# Shaping a minibinder against MEcDP synthase

A leucine sits in a loop of the target, with a glutamate and an arginine just before it and a glycine just after. Nearby strands add more hydrophobic side chains, so the site offers a mixture of greasy surface, charges and accessible backbone. The protein is 2-C-methyl-D-erythritol 2,4-cyclodiphosphate (MEcDP) synthase from Rubrobacter xylanophilus, and its designed partner was an 87-residue minibinder. All structures here were computed, and each substitution's effect was inferred from those predictions rather than measured.

Target sequence: MGGYRVGLGVDVHAFADPAEGRQLVLGGVRIPSERGLRGHSDADVLAHAVTDALLGAAGLEDIGHYFPDTDERFRDADSIWLLREARRIVGGGWEVVNVDAVVICERPRIREHREKMRENLAAALGVEASRVSVRGTTSERLGFTGRGEGIAAQAVCLLERAVGT

Starting binder: HHDDDDDDDDDDERRRRIFGAFYLLVRIAASLGYLSAAEERRLLELVEILKADPDNENAEREFEALAKKLGFNDEDIEYLKRLFRRR

In silico complex, binder last:
């Protein structure tokens, strides 16, 4: 029985007021931007979506269960570290086959940062970068993303049951 | 000559991209619990109804109500409504 499980993760974060000085982080990459995203952690919406995809594929609780916003330990936390911790929680009974992720925003463009995002996410998951895909798209000026009010991310993760464990 | 086949093809592709973006945002909202599965299905049905019959006032009102529930504002909704009408 070669067990496969798929998980879906979705996350959204609003842009913070520029006066708050928050840095924009996506997939563990600090991207030049006048605005960062609001949140308790570093608000890395891409890393969060991947984390929820991973946890969902494993049939586990979501990111907020393991890393609550009410826990001071996670204030300004590095979301790539949170993803690495989620991978540890999932455990060695599952192998990560691949991750496919989309960042939805009008700005910034993420094209020149994609390769580093893939590397950071893959390293946290314990897989080769070739198993992680990151793409950007706009929402064609529709909705909160199209109005430049925030960024959304969506990810899927495929797990395969590990052999002999 | 500025309304030739090239303009029509670009306009059709643009419409497809915009509807694709709409569907993506609907799926995100549904995944976050802002719509039930039934409401999501109905919203997608309403898009198809309005594409076939843009003057269907009942479908238009229902579409607006569900879209507002997702957080689409009046400008988003007017933009989408124009796409139902190819002329």
């Amino acid at each position: 029985m070669g067990g496969y499980r798929v998980g879906l993760g979705v996350d959204v974060h609003a842009f913070a007021d520029p006066a708050e000085g928050r840095q924009l982080v996506l997939g563990g990459v600090r991207i030049p931007s006048e605005r960062g995203l609001r949140g308790h952690s570093d608000a890395d919406v891409l890393a969060h979506a991947v984390t929820d995809a991973l946890l969902g594929a494993a049939g586990l609780e979501d990111i907020g269960h393991y890393f609550p916003d009410t826990d001071e330990r996670f204030r300004d936390a590095d979301s790539i570290w949170l993803l690495r911790e989620a991978r540890r929680i999932v455990g060695g009974g599952w192998e990560v086959v691949n991750v496919d992720a989309v960042v939805i925003c009008e700005r910034p463009r993420i094209r020149e940062h994609r390769e580093k995002m893939r590397e950071n996410l893959a390293a946290a998951l314990g897989v080769e970068a070739s198993r992680v895909s990151v793409r950007g798209t706009t929402s064609e000026r529709l909705g909160f993303t199209g109005r430049g009010e925030g960024i959304a991310a969506q990810a899927v993760c495929l797990l395969e049951r590990a052999v002999g464990t | 000559h500025h309304d030739d086949d090239d303009d029509d093809d670009d306009d059709d592709e643009r419409r497809r991209r915009i509807f694709g973006a709409f569907y993506l945002l609907v799926r995100i909202a549904a995944s976050l619990g802002y719509l039930s599965a039934a409401e999501e299905r109905r919203l997608l049905e309403l898009v198809e109804i309005l594409k076939a019959d843009p003057d269907n006032e009942n479908a238009e009102r229902e579409f607006e109500a569900l879209a507002k529930k997702l957080g689409f504002n009046d400008e988003d909704i007017e933009y989408l409504k124009r796409l139902f009408r190819r002329r």

That leucine is target L142, and at the start it was surrounded by binder I18, L25, Y79 and L80. The binder's first helix also laid L24, I28, S31 and L32 across the target's strands. Salt bridges joined binder R17 to target E140 and binder D76 to target R147. Each round began from the baseline, the best design up to that point.

## Round 1: S31L and V47A

With S31L and V47A, the design scored below the baseline and was set aside. Binder S31, in helix 1, had rested against target V10. Leucine kept that contact and also reached target L8, but elsewhere binder I18 lost touch with target L142. Binder position 47, in helix 2, had no lasting target contact in either form. The bulkier leucine may have shifted helix 1, or the alanine may have loosened the binder's own fold.

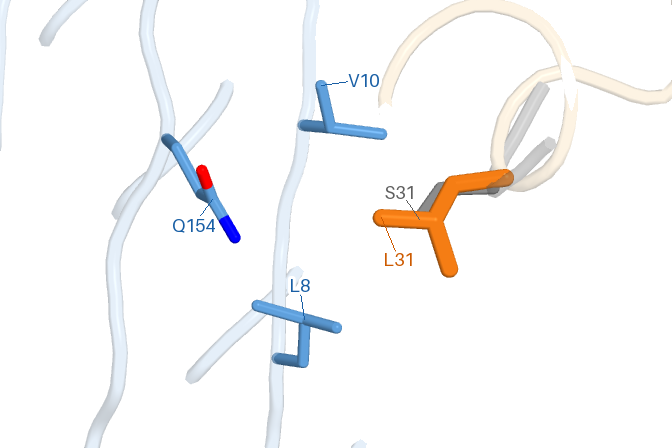
Binder S31L beside target L8, V10 and Q154, with the old side chain in gray, the new one in orange and target residues in blue. Only one of the repeated predictions is pictured each time, with dashes for its possible hydrogen bonds; a bond that most other predictions lack is treated as absent in the text.

## Round 2: D76T

D76T was predicted to destabilize the complex severely. From helix 4, binder D76 had made a hydrogen bond to the backbone of target G143 and a salt bridge with target R147. With threonine, the binder could no longer be placed reliably. Threonine is shorter and uncharged, so it probably could not do both jobs of the carboxylate. The aspartate stayed.

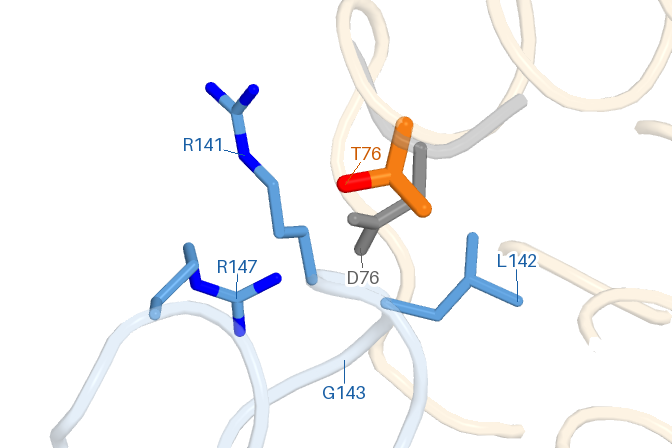
Binder D76T laid onto the earlier design's pose, near target L142, G143 and R147.

## Round 3: S31V and L80Y

The modelled interface deteriorated sharply with S31V and L80Y, and neither was kept. Binder S31 had touched target V10, while L80 in helix 4 had leaned on target L142. The variant's position on the target was uncertain. A large tyrosine might crowd the target loop, and β-branched valine is a mediocre helix former, so either could have been responsible.

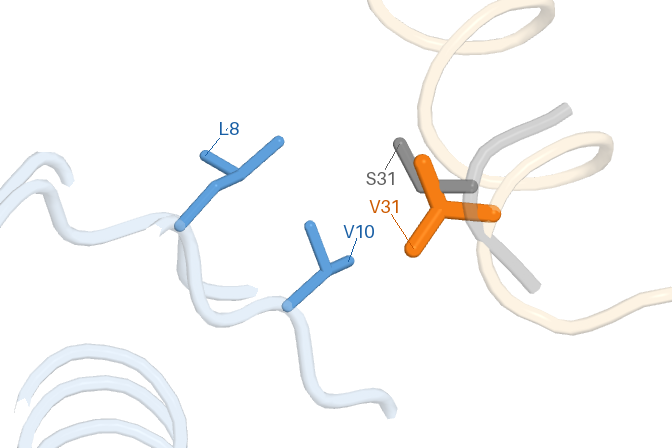
Binder S31V with target L8 and V10.

## Round 4: E60Q and Y79I

E60Q and Y79I were predicted to be tolerated, scoring about level with the baseline, which stayed in place. Binder position 60, in helix 3, made no persistent contact before or after. At position 79 in helix 4, isoleucine lay against target L142 as tyrosine had, suggesting that this contact did not require an aromatic ring.

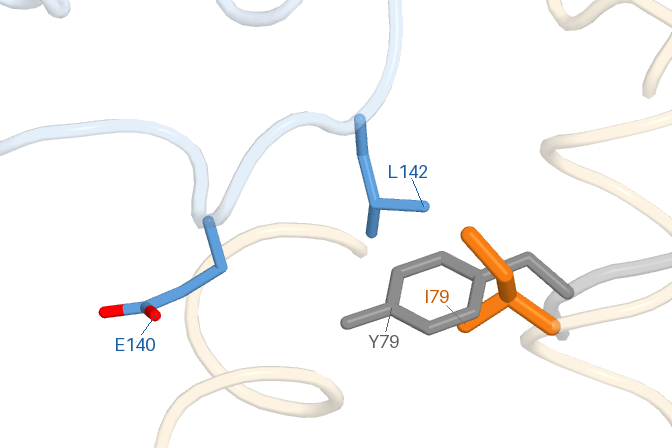
Binder Y79I next to target E140 and L142.

## Round 5: R17H and Y79F

Together, R17H and Y79F scored far below the baseline and were dropped. Binder R17, in helix 1, had lain along target E140 and paired with its charge, while Y79 had touched target L142. No dependable arrangement emerged for the variant. Histidine is shorter than arginine and mostly neutral, and position 79 had already accepted isoleucine, which made R17H the likelier cause, though it was not tested alone.

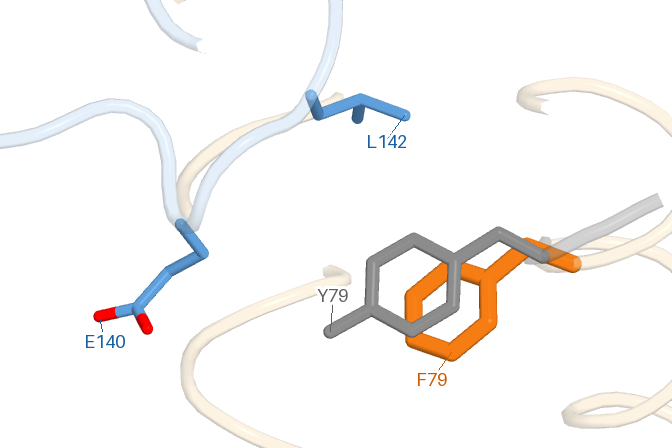
Binder Y79F with target E140 and L142.

## Round 6: A21F

A21F was predicted to be highly damaging. Binder A21, in helix 1, had held its methyl group against target S139 and E140, and with phenylalanine the binder found no convincing position. The helix probably passed too close to the target loop to leave room for a ring. The baseline was unchanged.

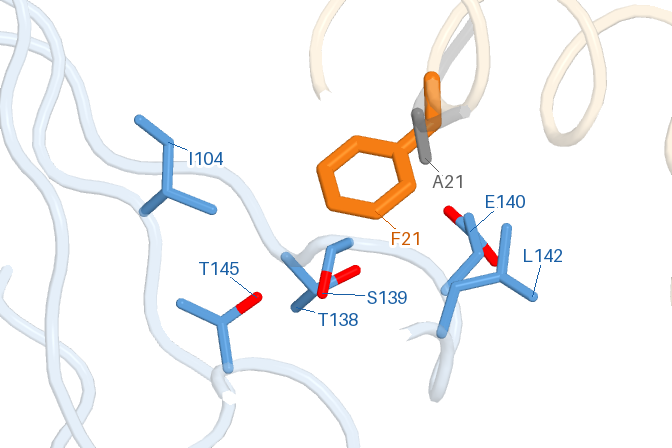
Binder A21F overlaid on the earlier design's pose, among target residues including S139, E140 and L142.

## Round 7: L25N and L32W

Combining L25N with L32W was predicted to destabilize the complex greatly, so both were discarded. In helix 1, binder L25 had nestled against target S139 and L142, and L32 had covered target V10 and V12. The new pose was too uncertain to read contacts from. Asparagine may have put a polar amide in a greasy spot, or tryptophan may have been too large to lie over the valines.

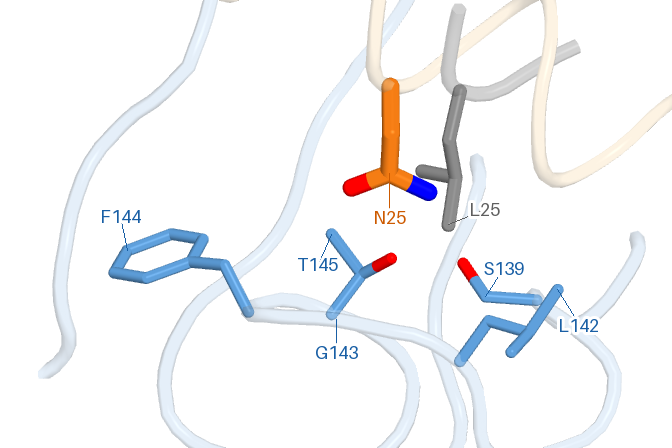
Binder L25N near target S139, L142 and F144.

## Round 8: L25I and N73S

The variant carrying L25I and N73S fell far below the baseline and went no further. Binder L25 had met target S139 and L142, and N73, in a binder loop, had rested on target R147. Afterwards there was no trustworthy placement. Isoleucine is also hydrophobic but branches closer to the backbone, so shape may matter at position 25, although shortening N73 could equally have contributed.

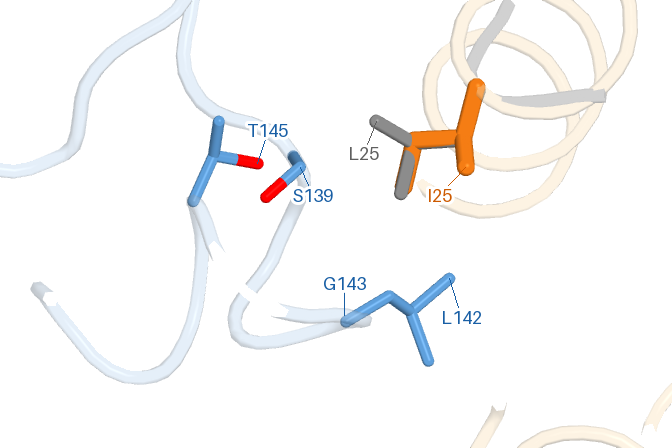
Binder L25I near target S139, L142, G143 and T145.

## Round 9: A21Q and D76I

A21Q with D76I made the modelled interface deteriorate steeply, and the baseline held. Binder A21 had sat against target S139 and E140, and D76 had bonded to target G143 and R147. The variant could not be positioned with any certainty. Both substitutions echoed earlier rounds: glutamine added bulk where space seemed scarce, and isoleucine removed the carboxylate. Either might have sufficed.

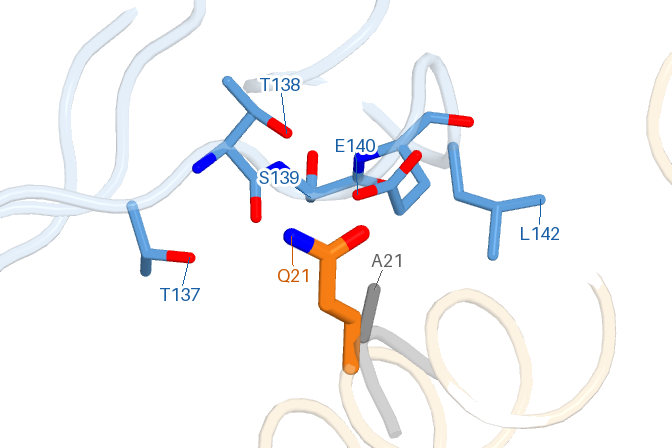
Binder A21Q placed on the earlier design's pose, by target T138, S139, E140 and L142.

## Round 10: R27Q

R27Q was predicted to be advantageous, and the variant became the baseline. Binder R27, in helix 1, had only grazed target L8, and glutamine just brushed target Q154. Such faint contacts did not explain the gain.

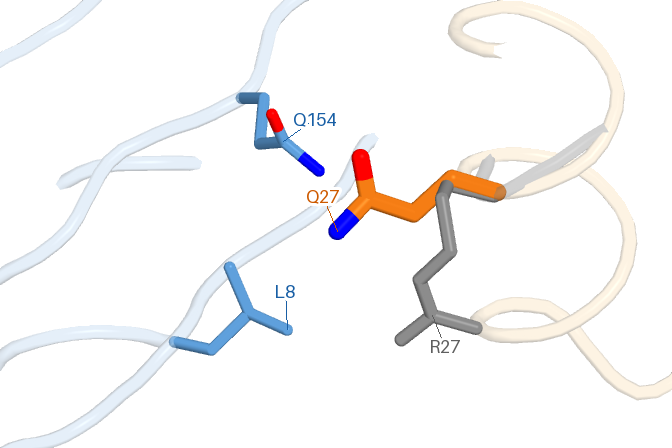
Binder R27Q with target L8 and Q154.

## Round 11: S31N and Y79R

With S31N and Y79R, the modelled interface improved, and both were carried forward alongside Q27. Binder N31 stayed on target V10, as serine had. At position 79, arginine traded tyrosine's contact with target L142 for a hydrogen bond to the backbone of target E140. Meanwhile binder D76 came against target L142, and binder I18 lost its contact with target E140.

Arginine's long side chain ends in hydrogen-bond donors well suited to a loop's backbone carbonyl. That bond was a plausible source of the gain, but the credit could not be divided between the substitutions.

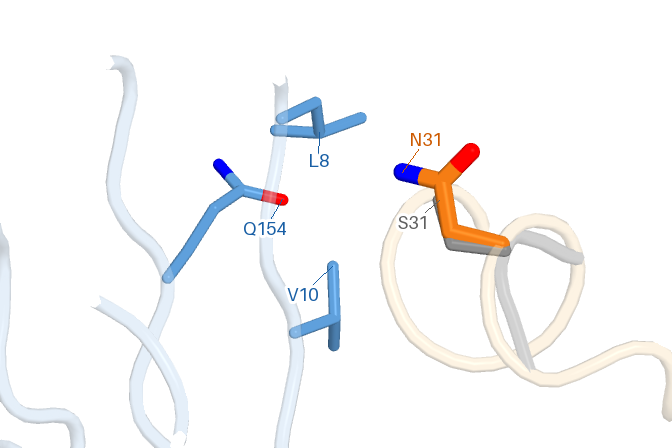
Binder S31N beside target L8, V10 and Q154.

## Round 12: A21G and I28L

A21G and I28L were jointly predicted to stabilize the complex, and both entered the baseline. Where alanine had pressed on target S139 and E140, binder G21 only skimmed S139 and L142. Further along helix 1, I28 had touched target V10 and I104, whereas L28 settled against target F144, A152 and Q154. Binder F72 gained a contact with target L142, and binder I18 lost its own.

Leucine branches farther from the backbone, which may have let it reach this different, largely hydrophobic patch. Glycine may have eased the close approach to the loop, consistent with the poor showing of larger residues there. Neither was tested separately.

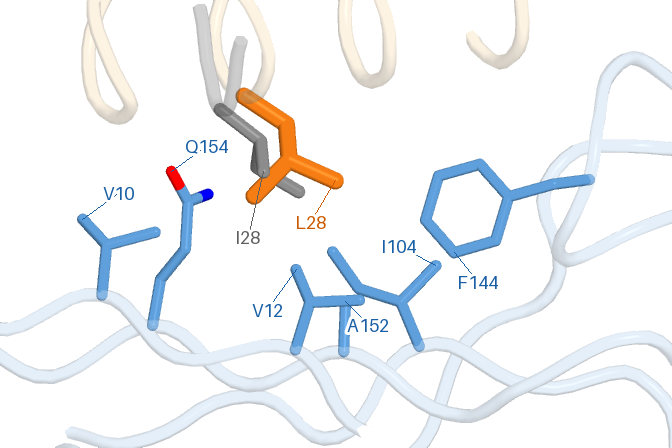
Binder I28L among target V10, I104, F144, A152 and Q154.

## Round 13: F72L

F72L scored about the same as the baseline and was not adopted. From its binder loop, F72 had contacted target L142 and G143, while leucine reached only L142. A smaller hydrophobic side chain apparently covered enough of this surface.

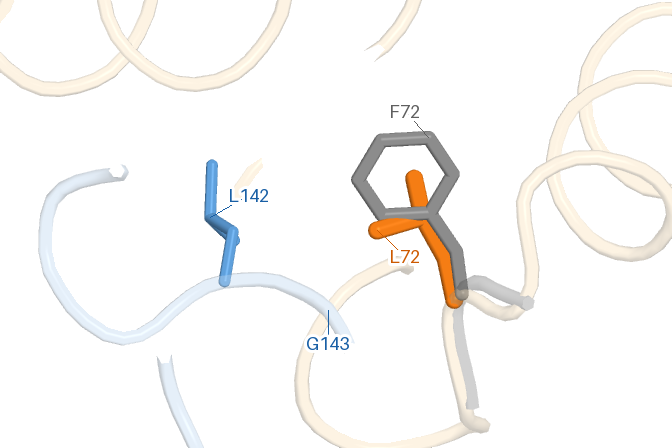
Binder F72L next to target L142 and G143.

## Round 14: F22M and L24A

The pair F22M and L24A, both in helix 1, was predicted to be damaging and was left behind. Binder position 22 made only glancing contact with target L142 as either residue. Binder L24, however, had rested on target I104, and alanine had no stable contact. That lost hydrophobic packing was the simplest explanation, though an effect of F22M could not be excluded.

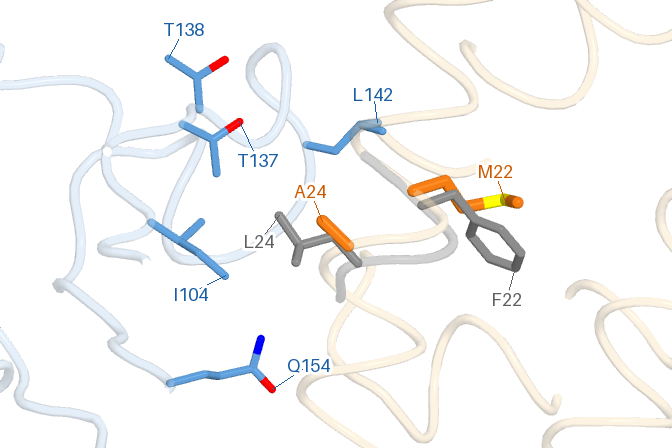
Binder L24A and F22M with target residues including I104 and L142.

## Round 15: D5G and F19L

D5G and F19L left the modelled interface essentially as it was, and the baseline stood. Neither binder position 5, in the N-terminal loop, nor position 19, in helix 1, engaged the target consistently before or after, which probably explained the indifference.

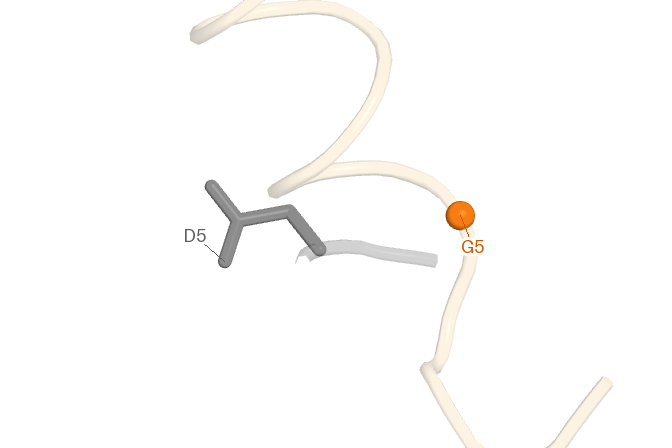
Binder D5G, with the old binder laid onto the new pose and no target residue near enough to draw.

## Round 16: R82E

R82E was predicted to be tolerated but brought no clear gain, so it was not retained. Binder position 82, in helix 4, had no regular target partner as arginine or glutamate, so even reversing its charge seemed to matter little.

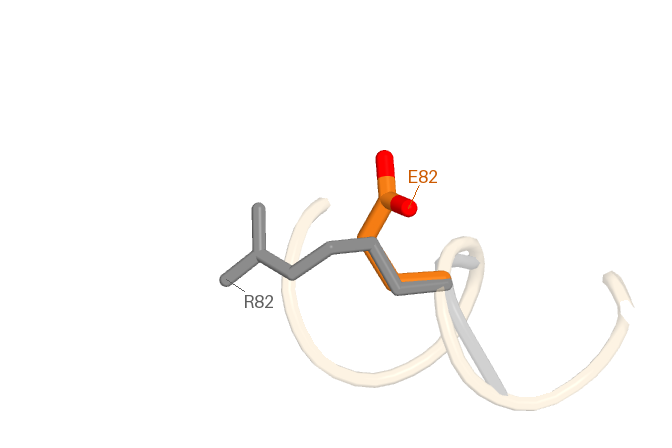
Binder R82E, with no target residue close enough to show.

## The resulting design

The best design came from round 12 and carried A21G, R27Q, I28L, S31N and Y79R. It scored far above the starting binder, and its interface was predicted with confidence.

Final binder: HHDDDDDDDDDDERRRRIFGGFYLLVQLAANLGYLSAAEERRLLELVEILKADPDNENAEREFEALAKKLGFNDEDIERLKRLFRRR

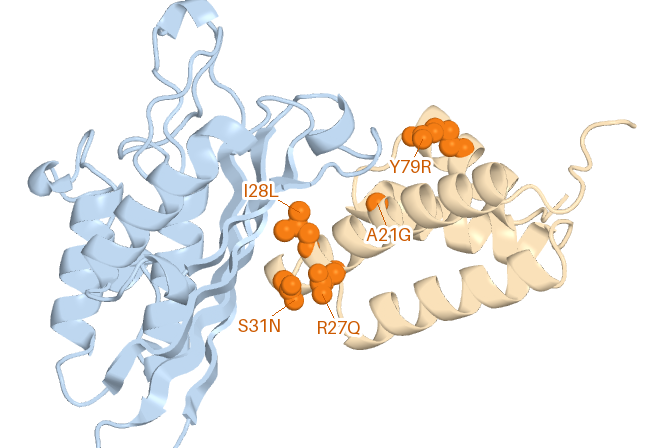
The whole final complex, with the target in pale blue, the binder in pale orange and side chains that differ from the start as orange spheres.

## What this target wants from a binder

The predictions favored a hydrophobic collar around target L142, supplied by binder L25, F72 and L80. Position 72 also accepted leucine. Every variant that replaced L25 or L80 fared much worse, although each carried another substitution too.

Around that collar, they favored polar anchors. The clearest was aspartate at binder position 76, bonded to target R147 and the backbone of G143. In the final model, the backbone of binder G71 also bonded to target R147, and binder R79 to the backbone of target E140. Arginine at position 17 looked worth keeping against E140, though its original salt bridge was no longer evident.

Toward the strands, the preferred design used leucines: binder L24 on target I104, L28 on A152, Q154 and nearby F144, and L32 on V10 and V12. Binder N31 combined contact with target L8 and V10 and a hydrogen bond to Q154, something leucine or valine side chains could not offer.

Above all, the predictions argued for keeping binder position 21 as small as glycine or alanine, and against removing the carboxylate at 76 or swapping the interface leucines for much smaller, bulkier or polar residues.